Scientist: One leucine on a strand of the target meets side chains from several parts of the starting binder. The target is a CheW-like domain-containing protein from Gammaproteobacteria, possibly just one domain of it, and the binder is a 74-residue minibinder.

Target: MSSNASAAYIKLAEYNQRCREQAKDLPMQQDAVSYWSGVGFVLDGKKYVAPLDEVSEILSVPAYTRIPGARSWMKGVANVRGRLMTVMDLSGFLEKSSPVQEKRRRLLVLDQDDLYTGMAVDEVLGMQHFPIDEFVESLPVSDTSVTNFVRGAYRREGEYWSVFSLTRLAEDPRFMQVARTG

Starting binder: GPSLQERLLAAFIEAVFTSELDDEYKRREFEELLRIFRRFLPTLRPRSRRMLRRLIRASERRLAEVRRRMRRAR

This is the structural model for those sequences.
């Protein structure tokens, strides 16, 4: 190994990677805590977290055009930077009302498989990080309207954050039933 | 095949057309839907515009059928 004449001093630099060669074995450090990340939001006074890979962006509610004959939770369509977005009221889809004025609500945007939909929620709490080992898969869900979309919860600081899957919501048969007559 | 977004809006068009509502209501709904879609069309990027053109054509076909049914009913 000493074929690296300069390496003789730059042992410091080698600490970065070498680690590896006939180098000395160092004691293992304890593993760092692994984290799971999602976008926090509020709906009907309860905290949820959407998986990070299901939210492409967070927007203020854009100027949208209502489609007559659509269900009330199908707010309408908007042009977002040249793309046609469907704008939906997540509270209305779940048969809830929202106490938050529309101008203060935000959209969680799902952009997958050429679906481009903004889902209005009461509040966005930003990025949330949880130790992966704090996941609880079986938690009683007191709100039956969300049962099919909740995949479990993360416990943090005495509080539970239900993991709400937007892709499961988009797979719900009711999601395709946007007409009041259907 | 068509995107999920196109299928969602196409399902809306079909649900209105196949509903139990009378043809006068359907005519008004399709006329208004077409006004909205045509207003959006020139503002969209090419891929979204192509999708919306297909939805406009589908709406036009249904509106024409509704109008034919209304003429036969007289």
């Amino acid at each position: 190994m000493s074929s690296n004449a300069s390496a003789a001093y730059i042992k410091l630099a080698e600490y970065n990677q070498r680690c590896r060669e006939q180098a000395k074995d160092l004691p293992m450090q304890q593993d760092a805590v692994s984290y799971w990340s999602g976008v926090g939001f509020v709906l009907d006074g309860k905290k949820y977290v959407a998986p990070l890979d299901e939210v492409s962006e967070i927007l203020s509610v854009p100027a949208y055009t209502r489609i007559p004959g659509a269900r009330s939770w199908m707010k309408g369509v908007a042009n977002v930077r040249g793309r046609l977005m469907t704008v939906m009221d997540l509270s209305g889809f779940l048969e809830k009302s929202s106490p938050v004025q529309e101008k203060r609500r935000r959209l969680l945007v799902l952009d997958q498989d050429d679906l481009y939909t903004g889902m209005a929620v009461d509040e966005v709490l930003g990025m949330q990080h949880f130790p992966i080992d704090e996941f609880v898969e079986s938690l009683p869900v007191s709100d039956t309207s969300v049962t099919n979309f909740v995949r479990g919860a993360y416990r943090r600081e005495g509080e539970y954050w239900s993991v709400f899957s937007l892709t499961r919501l988009a797979e719900d048969p009711r999601f395709m039933q946007v007409a009041r007559t259907g | 095949g068509p995107s999920l977004q196109e299928r969602l809006l196409a399902a809306f068009i079909e649900a209105v057309f196949t509903s139990e509502l009378d043809d006068e209501y359907k005519r008004r709904e399709f006329e208004e839907l077409l006004r909205i879609f045509r207003r959006f069309l020139p503002t969209l990027r090419p891929r979204s515009r192509r999708m919306l053109r297909r939805l406009i054509r589908a709406s036009e076909r249904r509106l024409a059928e509704v109008r034919r049914r209304m003429r036969r009913a007289r």

How do they fit together?

Colleague: All structures and binding changes here are computed, not measured. That leucine is the target's Leu84, contacted by the binder's Gln5, Phe40, Leu44 and Met51. The binder's first helix reaches the target's Met176 and Val178, and its second runs past the target's Pro68 toward Asn79. Each mutant is compared with the reference, the best binder so far, initially the starting one.

Scientist: What happens with asparagine in place of Ser3, near the binder's N-terminus, and isoleucine in place of Ala11, in its first helix?

Colleague: Computed binding goes down. Asn3 still meets the target's Asp114, and Ile11 only grazes Met176, as alanine does. Farther away, the binder's Glu29 loses its hydrogen bond to the target's Gly69 backbone. Neither substitution can be singled out.

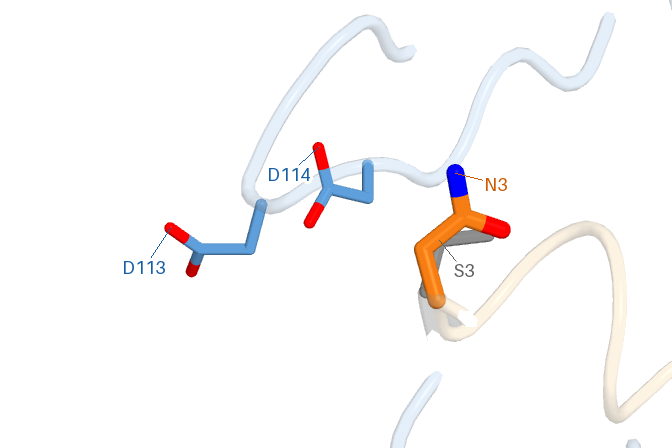
Asparagine in place of Ser3 near Asp113 and Asp114, with the old side chain gray, the new one orange and target residues blue. Only one of the repeated predictions is pictured each time, with dashes for its possible hydrogen bonds; only those that persist from model to model count as bonds in the text.

Scientist: And valine in place of Ile36, in the second helix?

Colleague: This mutant is expected to be a weaker binder. Valine keeps the contact with the target's Thr65, but the binder's Leu44 loses touch with the target's Asn79. Being one carbon smaller, valine may fill the space less well.

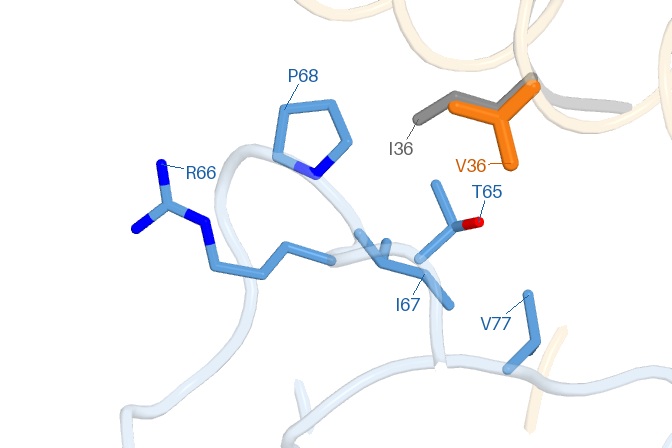
Valine in place of Ile36, with the target's Thr65, Ile67, Pro68 and Val77.

Scientist: In that same helix, phenylalanine in place of Glu29 and aspartate in place of Leu33?

Colleague: The predicted effect is strongly negative. In the reference, Glu29 lies against the target's Pro68 and bonds to Gly69, while Leu33 brushes Ile67. The mutant cannot be placed reliably, so its contacts are unknown. A charge beside nonpolar Ile67 could be costly, but so could the bulky ring.

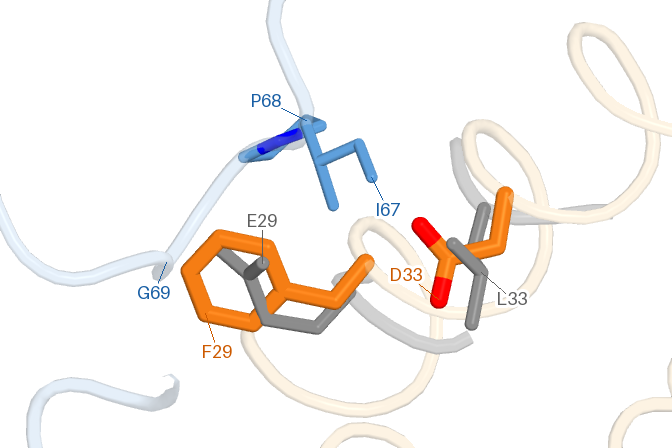
Phenylalanine in place of Glu29 and aspartate in place of Leu33, with the target's Ile67, Pro68 and Gly69.

Scientist: What about phenylalanine in place of Leu8, in the first helix?

Colleague: Computed binding is essentially unchanged, so the reference stays. Both side chains touch the target's Phe175 and Met176, but the ring trades Met88 and Val178 for Met74 and Thr86. This largely nonpolar patch seems to accept either shape.

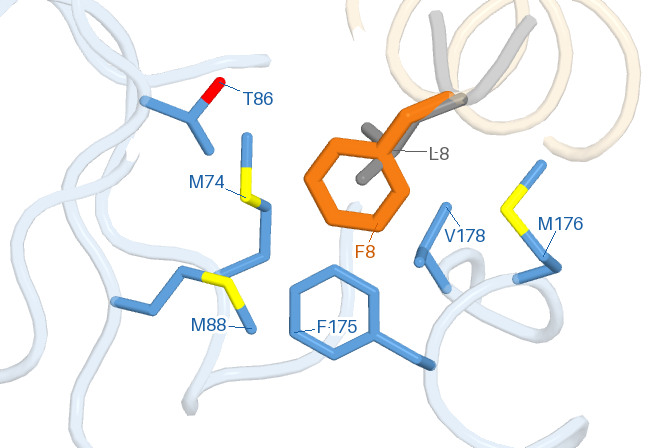
Phenylalanine in place of Leu8, among the target's Met74, Thr86, Met88, Phe175, Met176 and Val178.

Scientist: Asparagine in place of Ser19, in the loop after that helix?

Colleague: Computed binding goes down sharply. Serine rests against the target's Thr181, whereas asparagine only skims Gly69. The binder's Leu8 and Phe12 both lose the target's Val178, suggesting that the larger side chain unsettles the first helix.

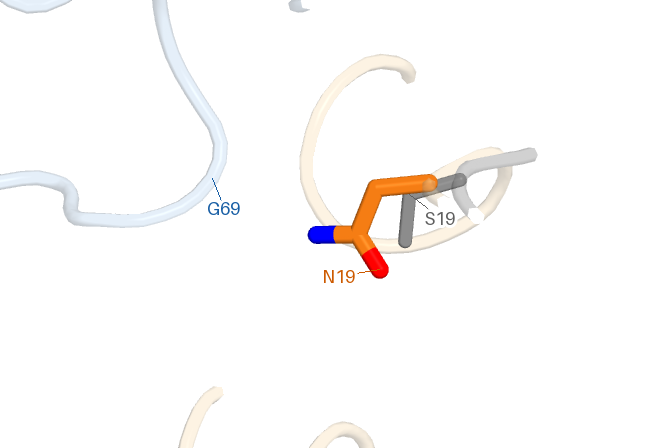
Asparagine in place of Ser19 near the target's Gly69, with the old binder superimposed on the new pose.

Scientist: How does asparagine in place of Leu44 fare, in the loop after the second helix?

Colleague: The predicted effect is negative. Leucine covers the target's Asn79 and Leu84. Asparagine touches Gly82 and hydrogen-bonds to the Leu84 backbone, but the binder's Thr43 loses its backbone bond to Asn79. The new bond apparently does not repay what is lost.

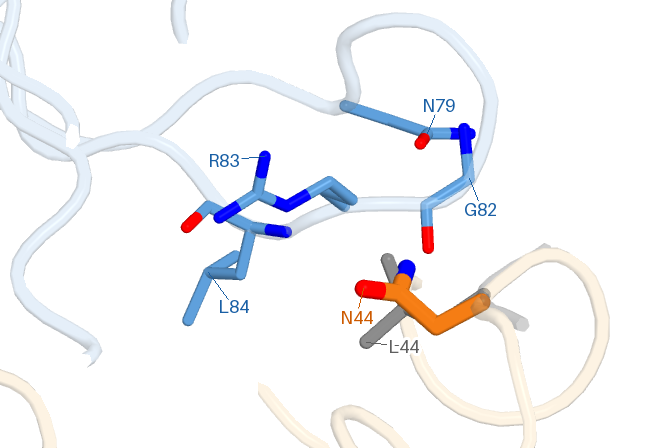
Asparagine in place of Leu44, with the target's Asn79, Gly82, Arg83 and Leu84.

Scientist: And aspartate in place of Leu44?

Colleague: That is expected to be a much weaker binder. Aspartate makes no lasting contact with the target, and the Thr43 backbone bond goes again. A carboxylate is costly to strip of water, which probably makes it a poor partner for the target's Leu84.

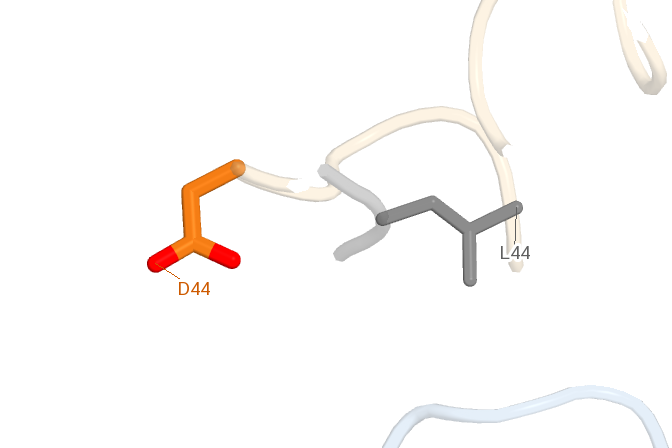
Aspartate in place of Leu44, with the old binder superimposed on the new pose and no target residue near enough to draw.

Scientist: What about methionine in place of Leu44, with phenylalanine in place of Tyr25 in the second helix?

Colleague: Computed binding goes down. Methionine keeps the target's Asn79 and Leu84 and adds Gly82 and Arg83, yet the Thr43 backbone bond disappears. Phe25 also loses tyrosine's faint contacts with the target's Gly69 and Arg180. Either substitution could be responsible.

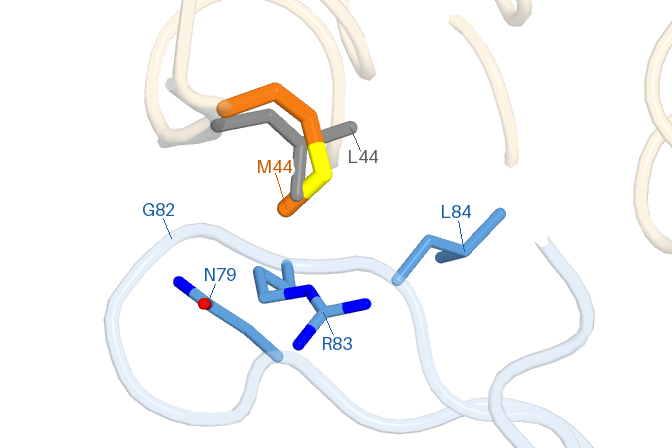
Methionine in place of Leu44, with the target's Asn79, Gly82, Arg83 and Leu84.

Scientist: Phenylalanine in place of Leu44?

Colleague: This is expected to be a stronger binder, and it becomes the reference. The ring keeps the target's Asn79 and Leu84, adds Arg83, and preserves the Thr43 backbone bond that the other replacements lose. A rigid, nonpolar face may cover this spot without disturbing its neighbor. Contacts along the first helix shift too, which may contribute.

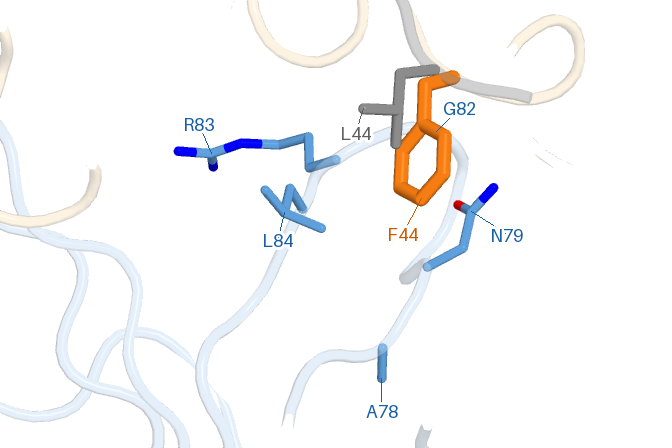
Phenylalanine in place of Leu44, with the target's Asn79, Gly82, Arg83 and Leu84.

Scientist: At the N-terminal end, methionine in place of Gly1 and arginine in place of Leu4?

Colleague: The predicted effect is neutral, and neither is kept. Position 1 stays clear of the target. Arg4 gives up leucine's contacts with the target's Asp114 and Met176, keeps Leu115, reaches Asp113 and bonds to the Ala170 backbone. Those gains and losses may cancel.

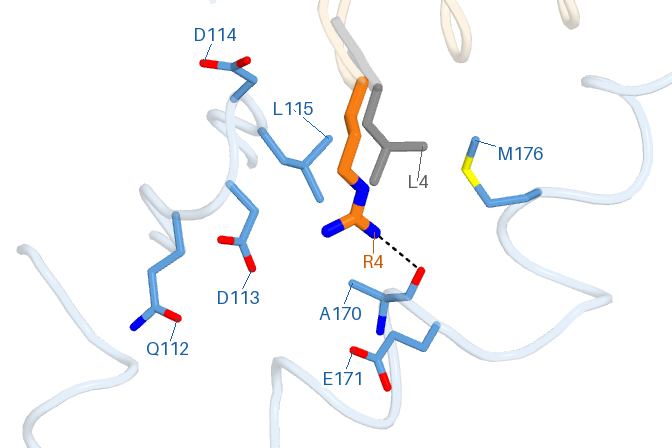
Arginine in place of Leu4, with the target's Asp113, Asp114, Leu115, Ala170 and Met176.

Scientist: Threonine in place of Ser3, together with alanine in place of Glu29?

Colleague: The mutant is expected to be a weaker binder. Threonine touches the target's Asp114 as serine does, but alanine hardly reaches Pro68, which glutamate lies against. That loss is a plausible cause, though this pair cannot isolate it.

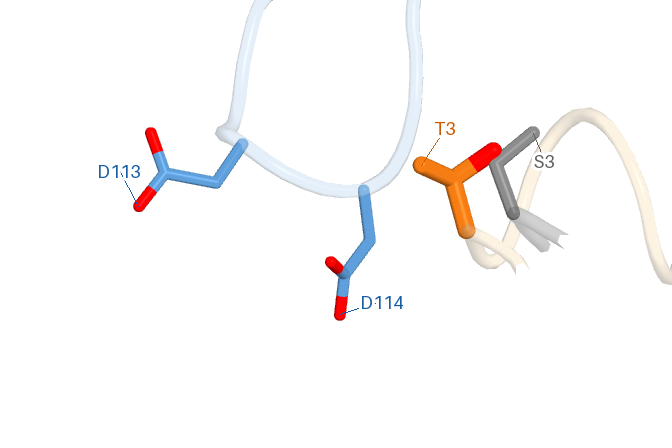
Threonine in place of Ser3, beside the target's Asp113 and Asp114.

Scientist: Tyrosine in place of Arg7, in the first helix, and isoleucine in place of Thr43, ending the second?

Colleague: Computed binding goes down steeply. Tyrosine makes fuller contact with the target's Met176 than arginine does. Isoleucine, which has no hydroxyl, loses both of threonine's hydrogen bonds to the target's Asn79. That is the likelier cause, but the substitutions come together.

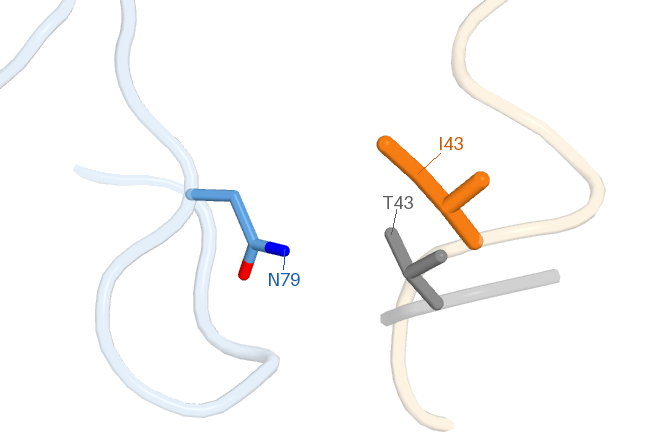
Isoleucine in place of Thr43, beside the target's Asn79.

Scientist: And proline in place of Thr43, with tryptophan in place of Phe12 in the first helix?

Colleague: Here the predicted effect is very negative. Proline also loses both bonds to the target's Asn79. Tryptophan keeps the target's Ala70 and Val178 but exchanges Trp73 and Met74 for Ile67, Pro68 and Ala179. The shared loss points toward Thr43, without clearing tryptophan.

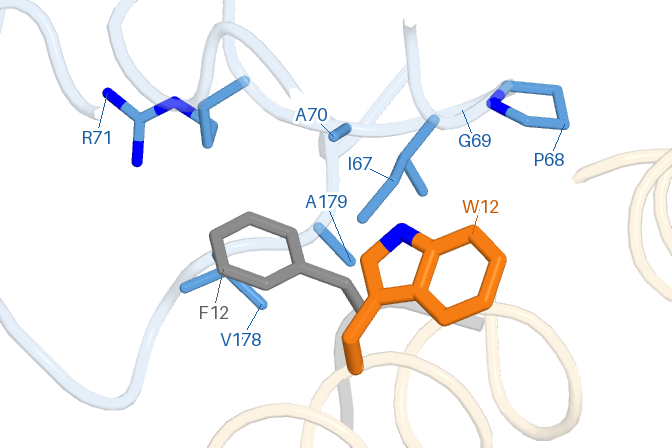
Tryptophan in place of Phe12, with the target's Ile67, Pro68, Ala70, Val178 and Ala179.

Scientist: What about glutamine in place of Ala11 and tryptophan in place of Phe37, in the first and second helices?

Colleague: Computed binding holds about level, and the reference stands. Glutamine, like alanine, only brushes the target around Met176. Tryptophan rests on the target's Val77 as phenylalanine does, so the extra bulk seems to find no new partner.

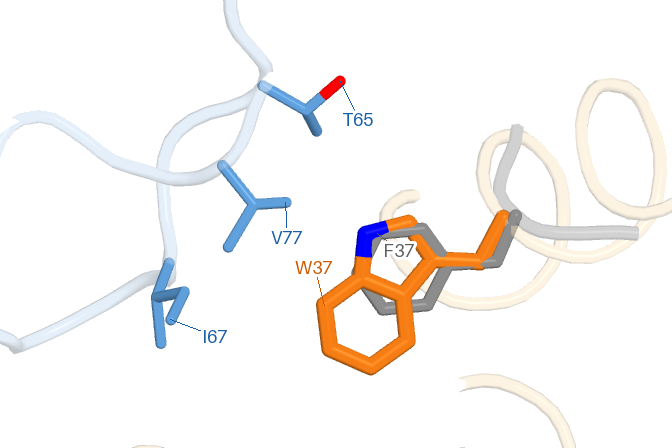
Tryptophan in place of Phe37, with the target's Thr65, Ile67 and Val77.

Scientist: Phenylalanine in place of Leu9, in the first helix?

Colleague: It is expected to be a far weaker binder. Leucine touches the target's Val77, while the ring also reaches Ile67, Met74, Leu84 and Thr86. However, the binder's Leu4 and Gln5 lose contact with the target's Asp114, including a backbone hydrogen bond. The ring may wedge the helix out of position despite its extra contacts.

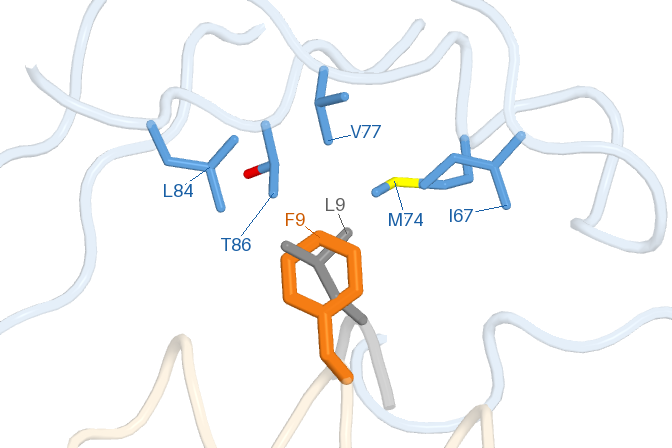
Phenylalanine in place of Leu9, among the target's Ile67, Met74, Val77, Leu84 and Thr86.

Scientist: Phenylalanine in place of Leu8, now with valine in place of Glu29?

Colleague: Computed binding goes up, and both join Phe44 in the reference. Phe8 keeps the target's Met176 and trades Phe175 for Thr86 and Val178. Val29 lies against the target's Pro68 and adds Gly69, a surface that plausibly suits a compact nonpolar group. Phe8 alone has a neutral predicted effect, but on the earlier reference, so valine cannot take sole credit.

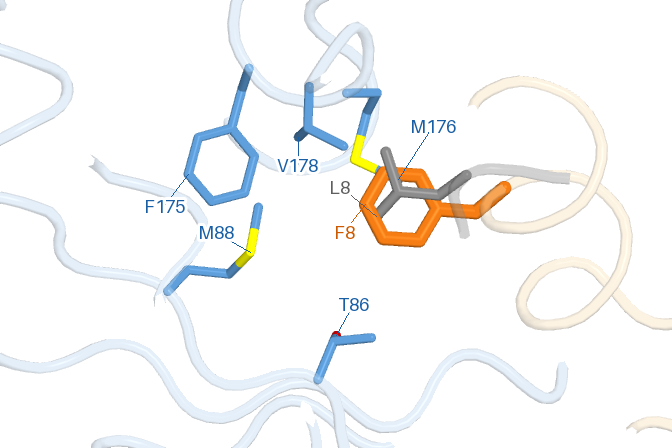
Phenylalanine in place of Leu8, with the target's Thr86, Met88, Phe175, Met176 and Val178.

Scientist: Glutamate in place of Arg45, in the loop, and valine in place of Leu52, in the third helix?

Colleague: There is little change in computed binding, and neither carries forward. Glutamate loses arginine's bond to the target's Arg81 backbone but keeps the main-chain bond to Gly82, which may explain why reversing the charge is tolerated. Position 52 only skims the target's Leu84 either way.

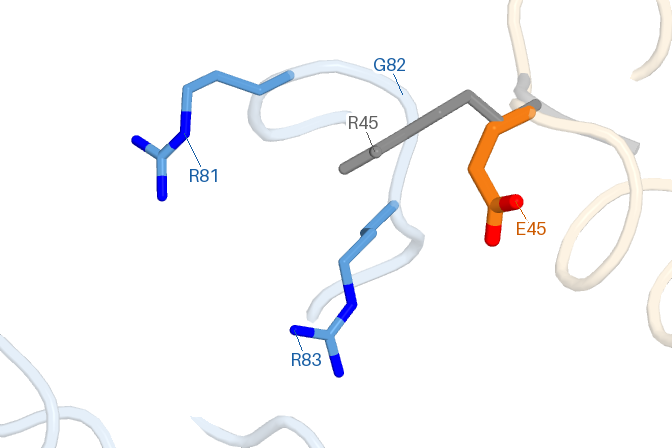
Glutamate in place of Arg45, with the target's Arg81, Gly82 and Arg83.

Scientist: And threonine in place of Ser3 by itself?

Colleague: The predicted effect is negligible, so serine stays. Both touch the target's Asp114. This hints that alanine causes the predicted drop when paired with Thr3, although the reference differs.

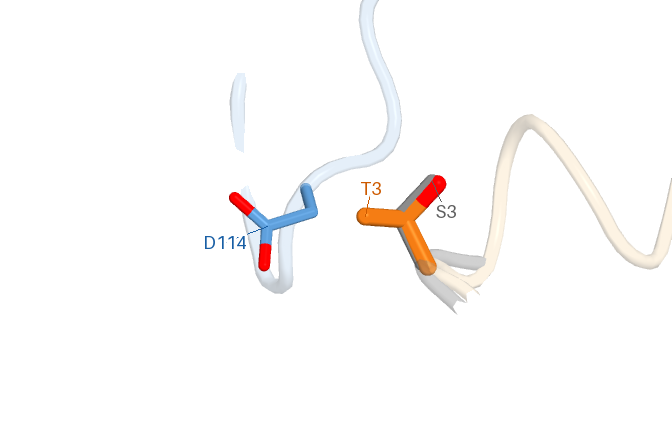
Threonine in place of Ser3, beside the target's Asp114.

Scientist: Which design comes out best overall?

Colleague: The one with phenylalanine in place of both Leu8 and Leu44, and valine in place of Glu29. It is expected to be a stronger binder than the starting design, and its interface is predicted with confidence.

Final binder: GPSLQERFLAAFIEAVFTSELDDEYKRRVFEELLRIFRRFLPTFRPRSRRMLRRLIRASERRLAEVRRRMRRAR

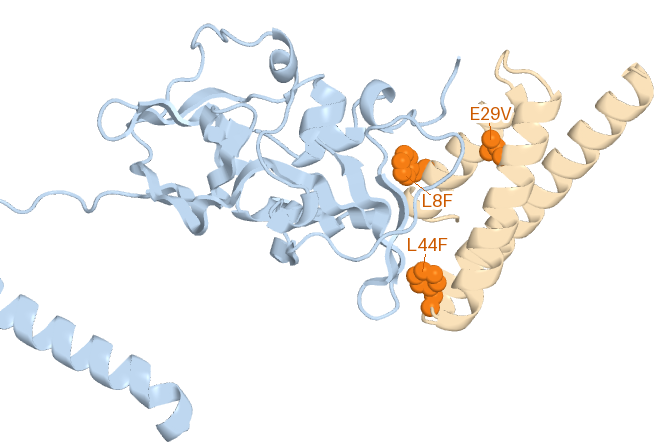
The final complex, with the target pale blue, the binder pale orange and the side chains that differ from the start as orange spheres.

Scientist: So what does this target want from a binder?

Colleague: The predictions favor nonpolar side chains of the right size, supported by hydrogen bonds. Phenylalanine at binder position 44 covers the target's Asn79 and Leu84, next to Thr43 bonding with Asn79 and position 45 pairing with the Gly82 backbone. The binder's Phe8 and Phe12 cover the patch around the target's Val178, while Gln5 bonds to the target's backbone. Val29, Leu33 and Ile36 line the target's stretch from Thr65 to Gly69.

The predictions disfavor asparagine or aspartate at binder position 44, phenylalanine at 9, asparagine at 19 and valine at 36. Less certainly, because the evidence comes from paired substitutions, they argue against replacing Thr43, shrinking position 29 to alanine, or combining a ring at 29 with a charge at 33.